Biochemist: The target is a PqqD family protein from Sphingomonas: MTYLSKMADRLTEAEIDDEIVVMRTDTGEFYSLTGTAAAIWRLIDGTRDRAAVTCALSDEFNGQKASISREVNEFVSELEELGLITHS

The starting binder is a nanobody: QVQLVESGGGLVQAGGSLRLSCTASGYISRTNLMAWYRQAPGKERELVAAIVGDVLTNYADSVKGRFTISRDNTKNTVSLQMDSLKPEDTAVYYCNAQEVKGLNGEGTDFWGQGTQVTVSS

The predicted pose of the binder on its target:
């Protein structure tokens, strides 16, 4: 069981208009998240693994679960590579 | 096409203050980053301060508590208030605006021509 959590002590974020801006405090790199990316990001709160994120999105968006699962896995993997999230 | 115009550089005694200003000609979204970088002779360009919207800020450790970045989105202006200046702050200061969408890190960079700040001991 691997819950997804934000690397809060190494990043800061704000919702500006309909975008979520995430900034790494150690490098100054920043990212603007919209649409599905923003929705996934909001669900990463330390209480959900990848499957739980997929389920929550499937309930919110009337789409195919397999396609949503692929998008979640790809985005989460990118977040891990960038050091923006961790497992707990 | 965005052009950035800096002003406010000059010569100041150690312990003094300067305020740099940068005005953009054209639209810059509130979610784009605006920043100040600096480059001293023989050194690499380094981030000094960055701001997104008027709420997310980041500062280099060497300037925390002395420099303040601020942004006026209605005037397309970013400013850097520099207090308690030291000779080590001597550099050319560059205004920067960046657009990055998603996680791929690709986007459009715009740079000003730079303004000299010289701090005498």

With each chain numbered sequentially, rather than by an antibody scheme, where do they meet?

Structural biologist: Every structure and binding verdict here comes from computation, with nothing measured. The target offers strands bearing I16, V21, M23, F30 and S32, the acidic pair D17 and E19, and a helical patch around F75, E78 and L82. In the binder's CDR1, R30 forms a salt bridge with target D17, and T31 hydrogen bonds to target E19. CDR2 lies against the strands, while CDR3 reaches the helical patch.

Biochemist: Taking that binder as the baseline, what does G53T do in CDR2?

Structural biologist: It is predicted to be damaging. The glycine only grazes target I16, and the mutant cannot be placed reliably. Threonine may crowd the loop or restrict its backbone, but that is an inference.

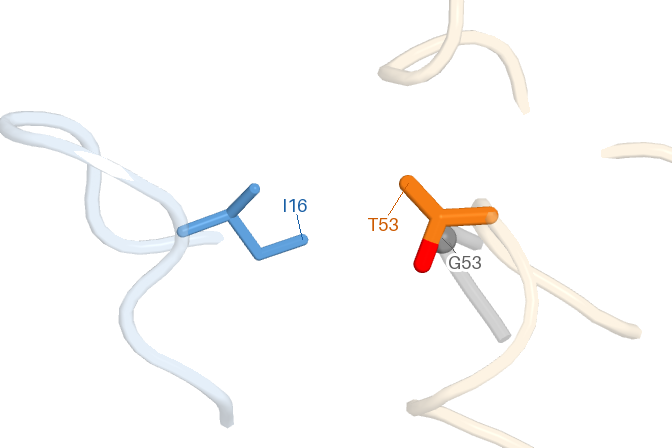
G53T beside target I16, with the old side chain in gray, the new one in orange and target residues in blue. Dashes in these pictures mark polar contacts in a single prediction; the text goes by what most predictions agree on, which may be fewer bonds.

Biochemist: What about G102L in CDR3?

Structural biologist: That swap is predicted to be tolerated, with no gain, so the baseline stays. The glycine makes a backbone hydrogen bond with target S32. Leucine could keep that bond, but its placement is too uncertain to tell.

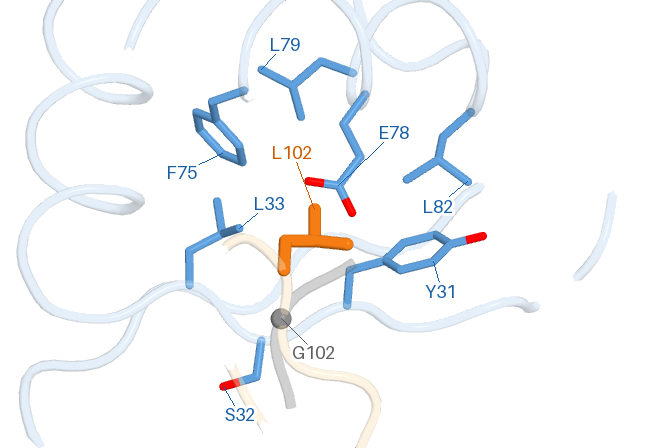
G102L with target Y31, S32, F75 and L82.

Biochemist: And T31Y, N58E and L103K together?

Structural biologist: They are predicted to destabilize the complex. In the baseline, binder T31 bonds to target E19, N58 touches target M23, and L103 nestles among target Y31, L33, F75, E78, L79 and L82. No dependable pose emerges for the mutant. Lysine would plausibly suit that largely greasy patch poorly, though any of the swaps could contribute.

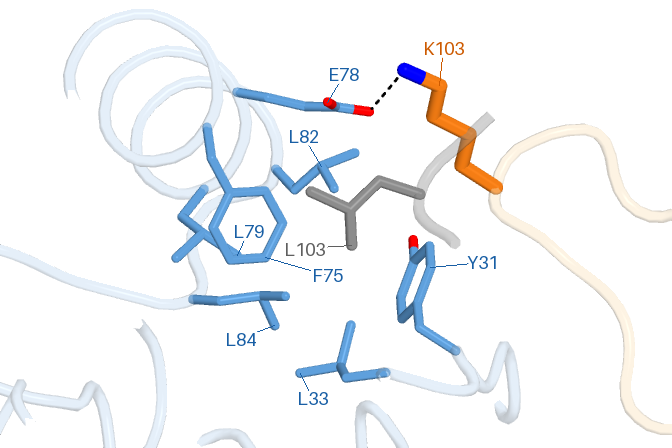
L103K with target Y31, L33, F75, L79 and L82.

Biochemist: How does T31I fare alone?

Structural biologist: It is predicted to be damaging. Threonine rests against target I16 and hydrogen bonds to target E19. The mutant's arrangement is unresolved, but isoleucine is larger and has no hydroxyl, so it probably makes a poorer neighbour for the carboxylate.

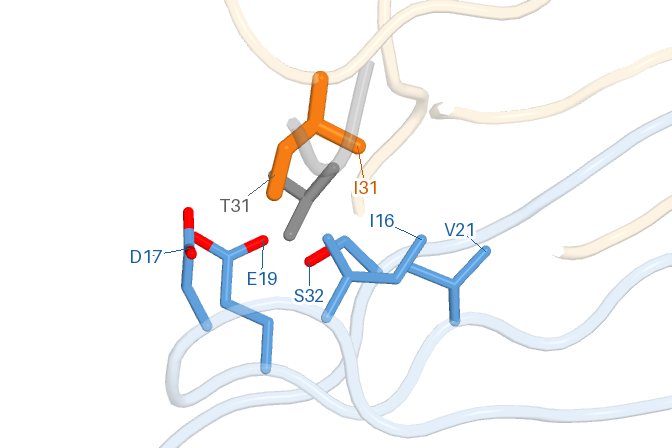
T31I with target I16, D17 and E19.

Biochemist: What happens with L56G and Q98I?

Structural biologist: The pair is predicted to destabilize binding. Binder L56 covers target T12, E13, A14 and V21, while Q98 leans on target F30. There is no trustworthy structure afterwards. Glycine leaves no side chain to cover the strands, a plausible cost that cannot be separated from Q98I.

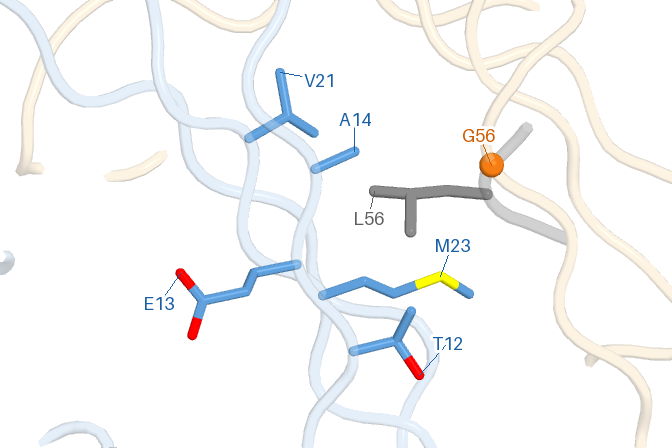
L56G with target T12, E13, A14 and V21.

Biochemist: And L33I, K101N and G102A?

Structural biologist: These are predicted to be tolerated, leaving the baseline as it is. Isoleucine meets target F30 just as leucine does, and binder position 101 only brushes target S32 either way. Alanine loses the glycine's backbone bond to that serine, with no evident net cost in this combination.

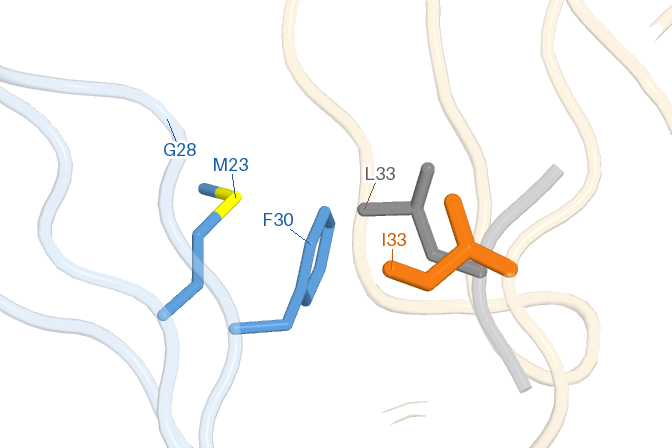
L33I with target M23, G28 and F30.

Biochemist: What does T31Y do by itself?

Structural biologist: Tyrosine is predicted to be damaging, and its contacts cannot be assigned. It has a hydroxyl, but at the end of a long ring, so it probably cannot reproduce threonine's close fit against target I16 and E19.

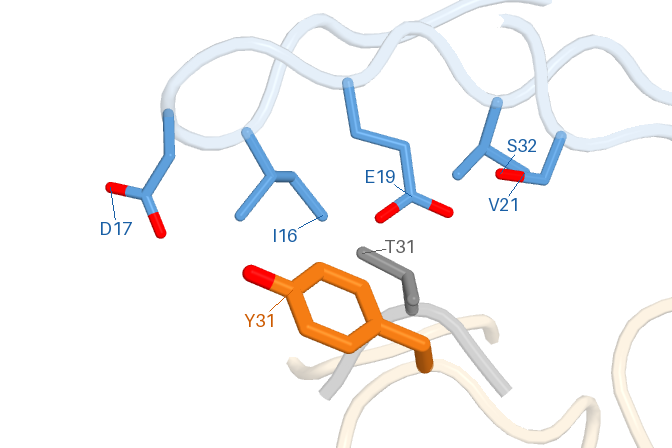
T31Y with target I16, E19 and V21.

Biochemist: And T31V with G102A?

Structural biologist: This mutant is predicted to destabilize the complex, and it has no reliable pose. The original residues bond to target E19 and S32, respectively. Valine is shaped like threonine without the hydroxyl, and G102A appears in a tolerated combination, so suspicion falls on the missing hydroxyl, without proof.

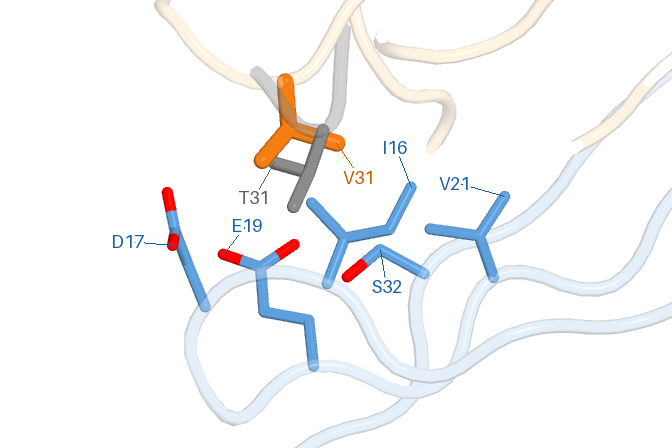
T31V with target I16, E19 and S32.

Biochemist: What about N58F in CDR2?

Structural biologist: It is predicted to be advantageous and becomes the baseline. Asparagine touches target M23, whereas phenylalanine lies along target T25, D26, T27 and G28. The broad ring probably helps by covering more of this turn; even polar residues offer backbone and carbon atoms to rest against.

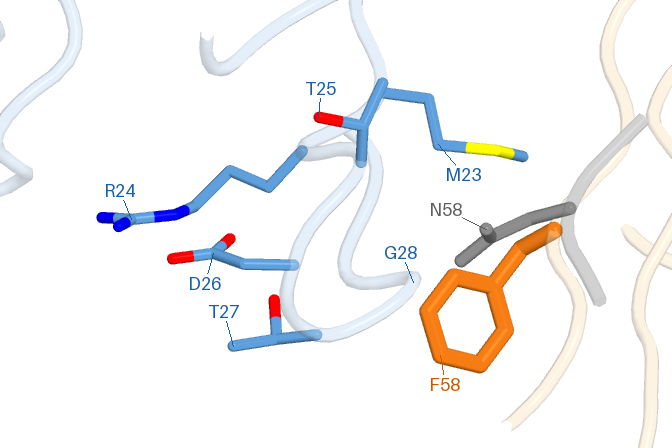
N58F with target M23 and the stretch from R24 to G28.

Biochemist: From there, what do F58R and G102D do?

Structural biologist: They are predicted to be severely damaging. The ring lying on the target's turn is removed, and an acid replaces a glycine that skims target Y31 and S32. The new contacts are unknown, but lost packing and a charge near the hydrophobic patch could both matter.

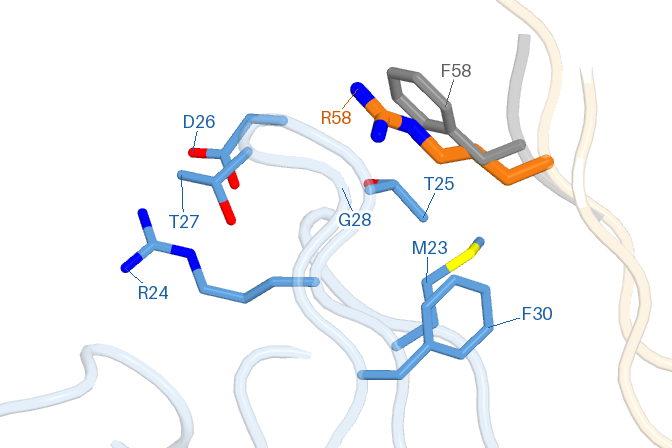
F58R with target T25, D26, T27 and G28.

Biochemist: And V55Y with F58A?

Structural biologist: Together they are predicted to destabilize the complex. Binder position 55 trades target I16 for A14. Alanine reaches target M23 and T25 but leaves the rest of the turn, and binder V52 loses target F30. This fits a benefit from the ring at 58, although V55Y may share the blame.

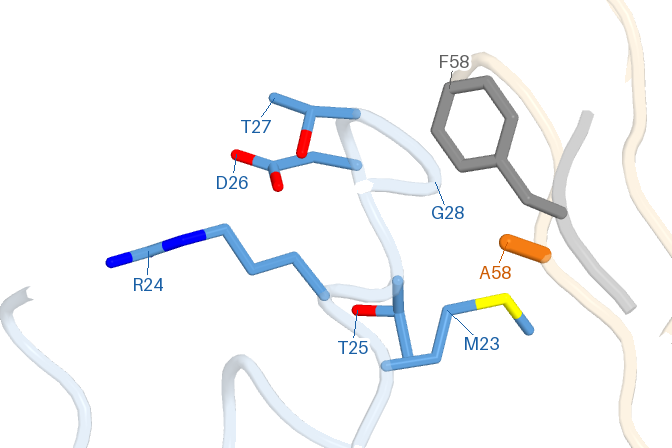
F58A with target M23, T25, T27 and G28.

Biochemist: How do N32H and G102L fare?

Structural biologist: They are predicted to be tolerated, and neither is kept. Binder position 32 hardly meets target F30 before or after. L102 gains target Y31, L33, F75, E78 and L82, plus a backbone bond to S32, while binder L103 exchanges target Y31 for T36 and A37. However, binder Q98 and V100 lose target F30, and binder E99 approaches the like charge of target E19. Gains and losses may cancel.

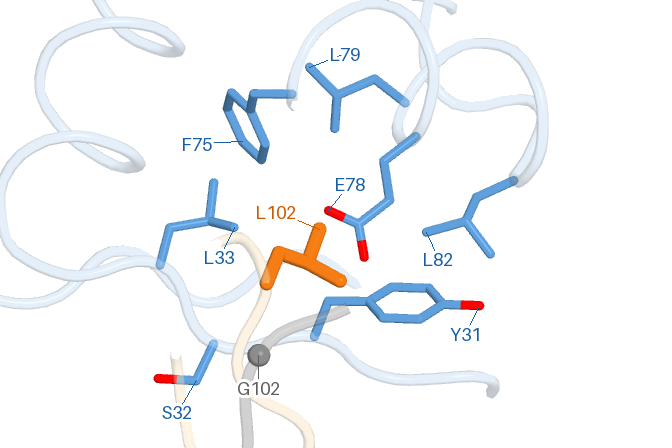
G102L with target Y31, L33, F75, E78 and L82.

Biochemist: What about L33A with G102L?

Structural biologist: This pair is predicted to stabilize the complex and becomes the baseline. Where glycine makes only glancing contact, L102 settles against target Y31, F75, E78 and L82 and bonds to the backbone of S32. Binder A33 still touches target F30, now joined by binder A50 and L56, while Q98 lets go. Binder L56 also leaves target V21 and M23, and E99 again nears target E19. The smaller alanine may let the binder reseat around F30, but L33A is never seen alone.

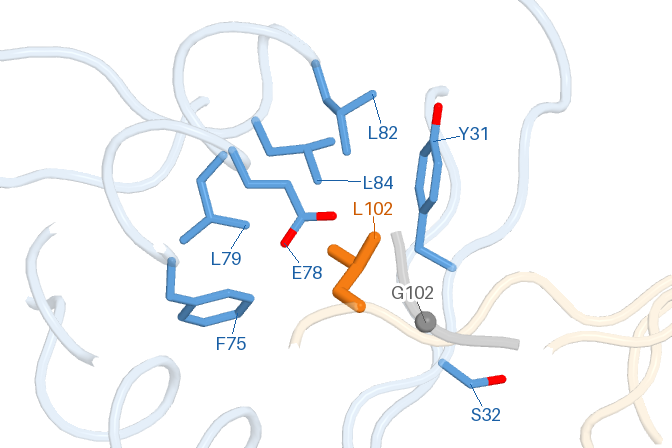
G102L with target Y31, S32, F75, E78 and L82.

Biochemist: And V52S with V100I?

Structural biologist: The combination is predicted to be advantageous, so both carry forward. Serine keeps target F30 but gives up V21, which binder L56 regains. Isoleucine, like valine, rests on target Y31 and pairs with the backbone of S32. Such similar contacts do not clearly explain the gain.

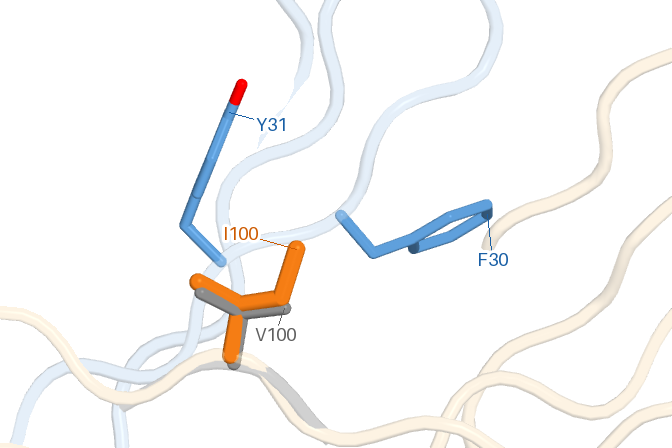
V100I with target F30 and Y31.

Biochemist: What do E99R, K101E and N104R do in CDR3?

Structural biologist: They are predicted to stabilize the complex, giving a new baseline. Arginine at 99 turns a repulsion from target E19 into a salt bridge and still hydrogen bonds to target S32. Position 101 goes from brushing that serine to bonding with target T34, and binder L102 adds target L33. N104 scarcely reaches target E71, and R104 finds no lasting partner. The charge reversal at 99 is an appealing explanation, though it is not isolated.

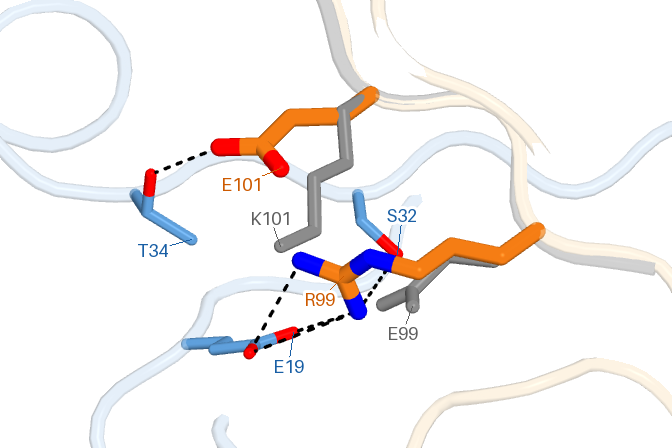
E99R and K101E with target E19, S32 and T34.

Biochemist: What about A50Y, S52I and L56F in CDR2?

Structural biologist: That set is predicted to be damaging. Y50 keeps target F30, adds M23 and hydrogen bonds to the backbone of G28, and I52 adds target V21. F56 gains target M23 but loses A14 and F30. Elsewhere, binder L47 loses target G28, while Q98 and L103 pick up target F30 and E71, respectively. The added bulk may disturb the fit despite the new contacts.

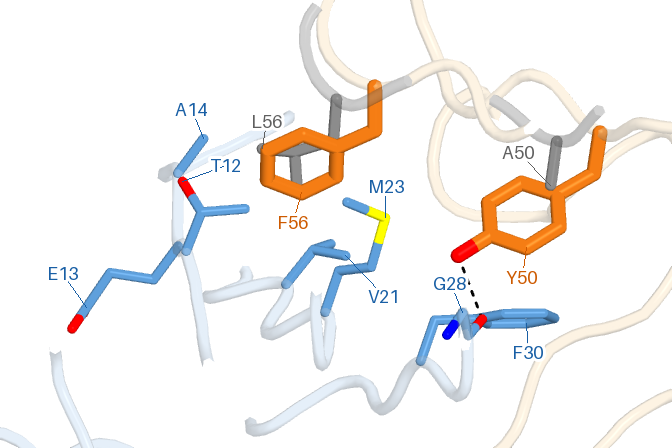
L56F and A50Y with target A14, V21, M23, G28 and F30.

Biochemist: And L103I?

Structural biologist: It is predicted to destabilize the complex. In this baseline, leucine touches target T36, A37, E74 and F75, and its backbone bonds to target E78. Isoleucine retains A37 and F75 and adds target E71, but loses the rest. Branching closer to the backbone probably fits this helical surface less well.

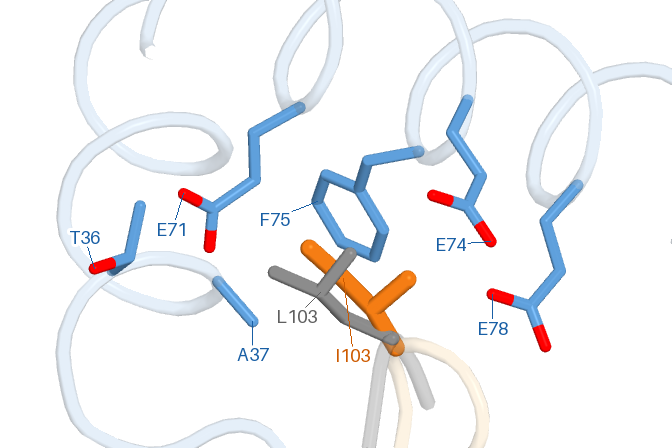
L103I with target T36, A37, E71, E74, F75 and E78.

Biochemist: How do F58N, E101P and L102D fare?

Structural biologist: They are predicted to be strongly damaging, and no credible pose results. The swaps remove the ring on target T25, T27 and G28, the glutamate bonded to target T34, and the leucine beside target Y31, F75 and L82. Proline may distort the loop, and aspartate would face hydrophobic residues and target E78, but their shares cannot be separated.

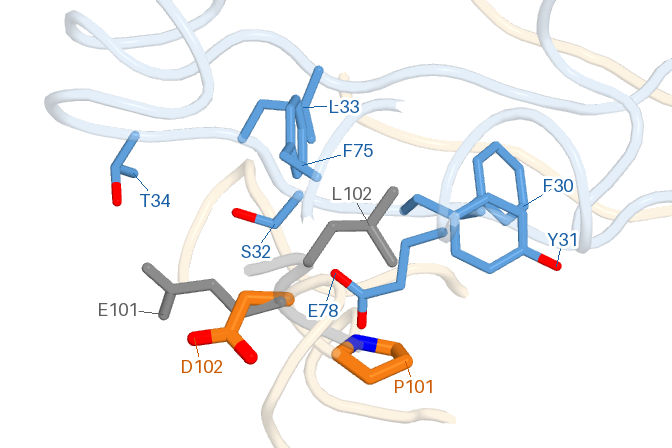
L102D and E101P with target Y31, S32, T34, F75 and E78.

Biochemist: Which design is best overall?

Structural biologist: The one carrying L33A, V52S, N58F, E99R, V100I, K101E, G102L and N104R. It is predicted to bind far better than the start, with a confidently modelled interface.

Its sequence is: QVQLVESGGGLVQAGGSLRLSCTASGYISRTNAMAWYRQAPGKERELVAAISGDVLTFYADSVKGRFTISRDNTKNTVSLQMDSLKPEDTAVYYCNAQRIELLRGEGTDFWGQGTQVTVSS

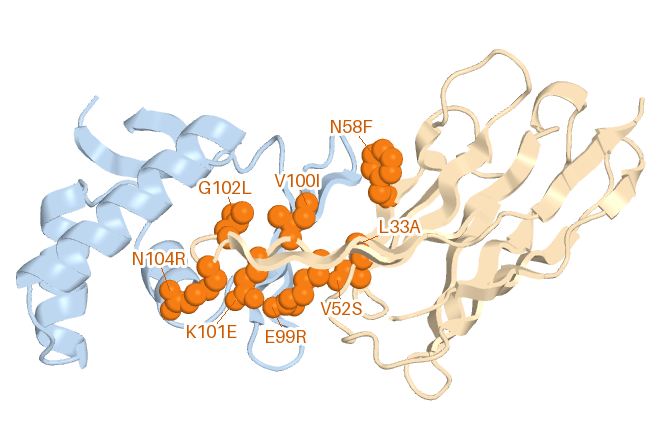
The final complex, with the target in pale blue, the binder in pale orange and side chains that differ from the start as orange spheres.

Biochemist: So what does this target want from a binder?

Structural biologist: The predictions favor a CDR3 that pairs its backbone with target S32, through binder I100 and L102, and lays leucines at 102 and 103 on the surface around target F75. The leucine at 102 depends on context, since it brings a predicted gain only alongside L33A.

At the acidic edge, they favor binder R30 facing target D17, with the small hydroxyl-bearing T31 and the positive R99 facing target E19. Binder E101 supplies a hydrogen bond to target T34. In CDR2, they favor an aromatic ring at 58 on the target's T25 to G28 turn and leucine at 56 across the strands. Small side chains at binder 33, 50 and 52 surround target F30.

They argue against replacing binder T31, putting threonine at 53, or changing the branching at 103. With less certainty, because those swaps come in groups, they also disfavor charges at 58, 102 or 103, stripping the side chains from 56 or 58, and crowding CDR2 with bulky residues around target F30.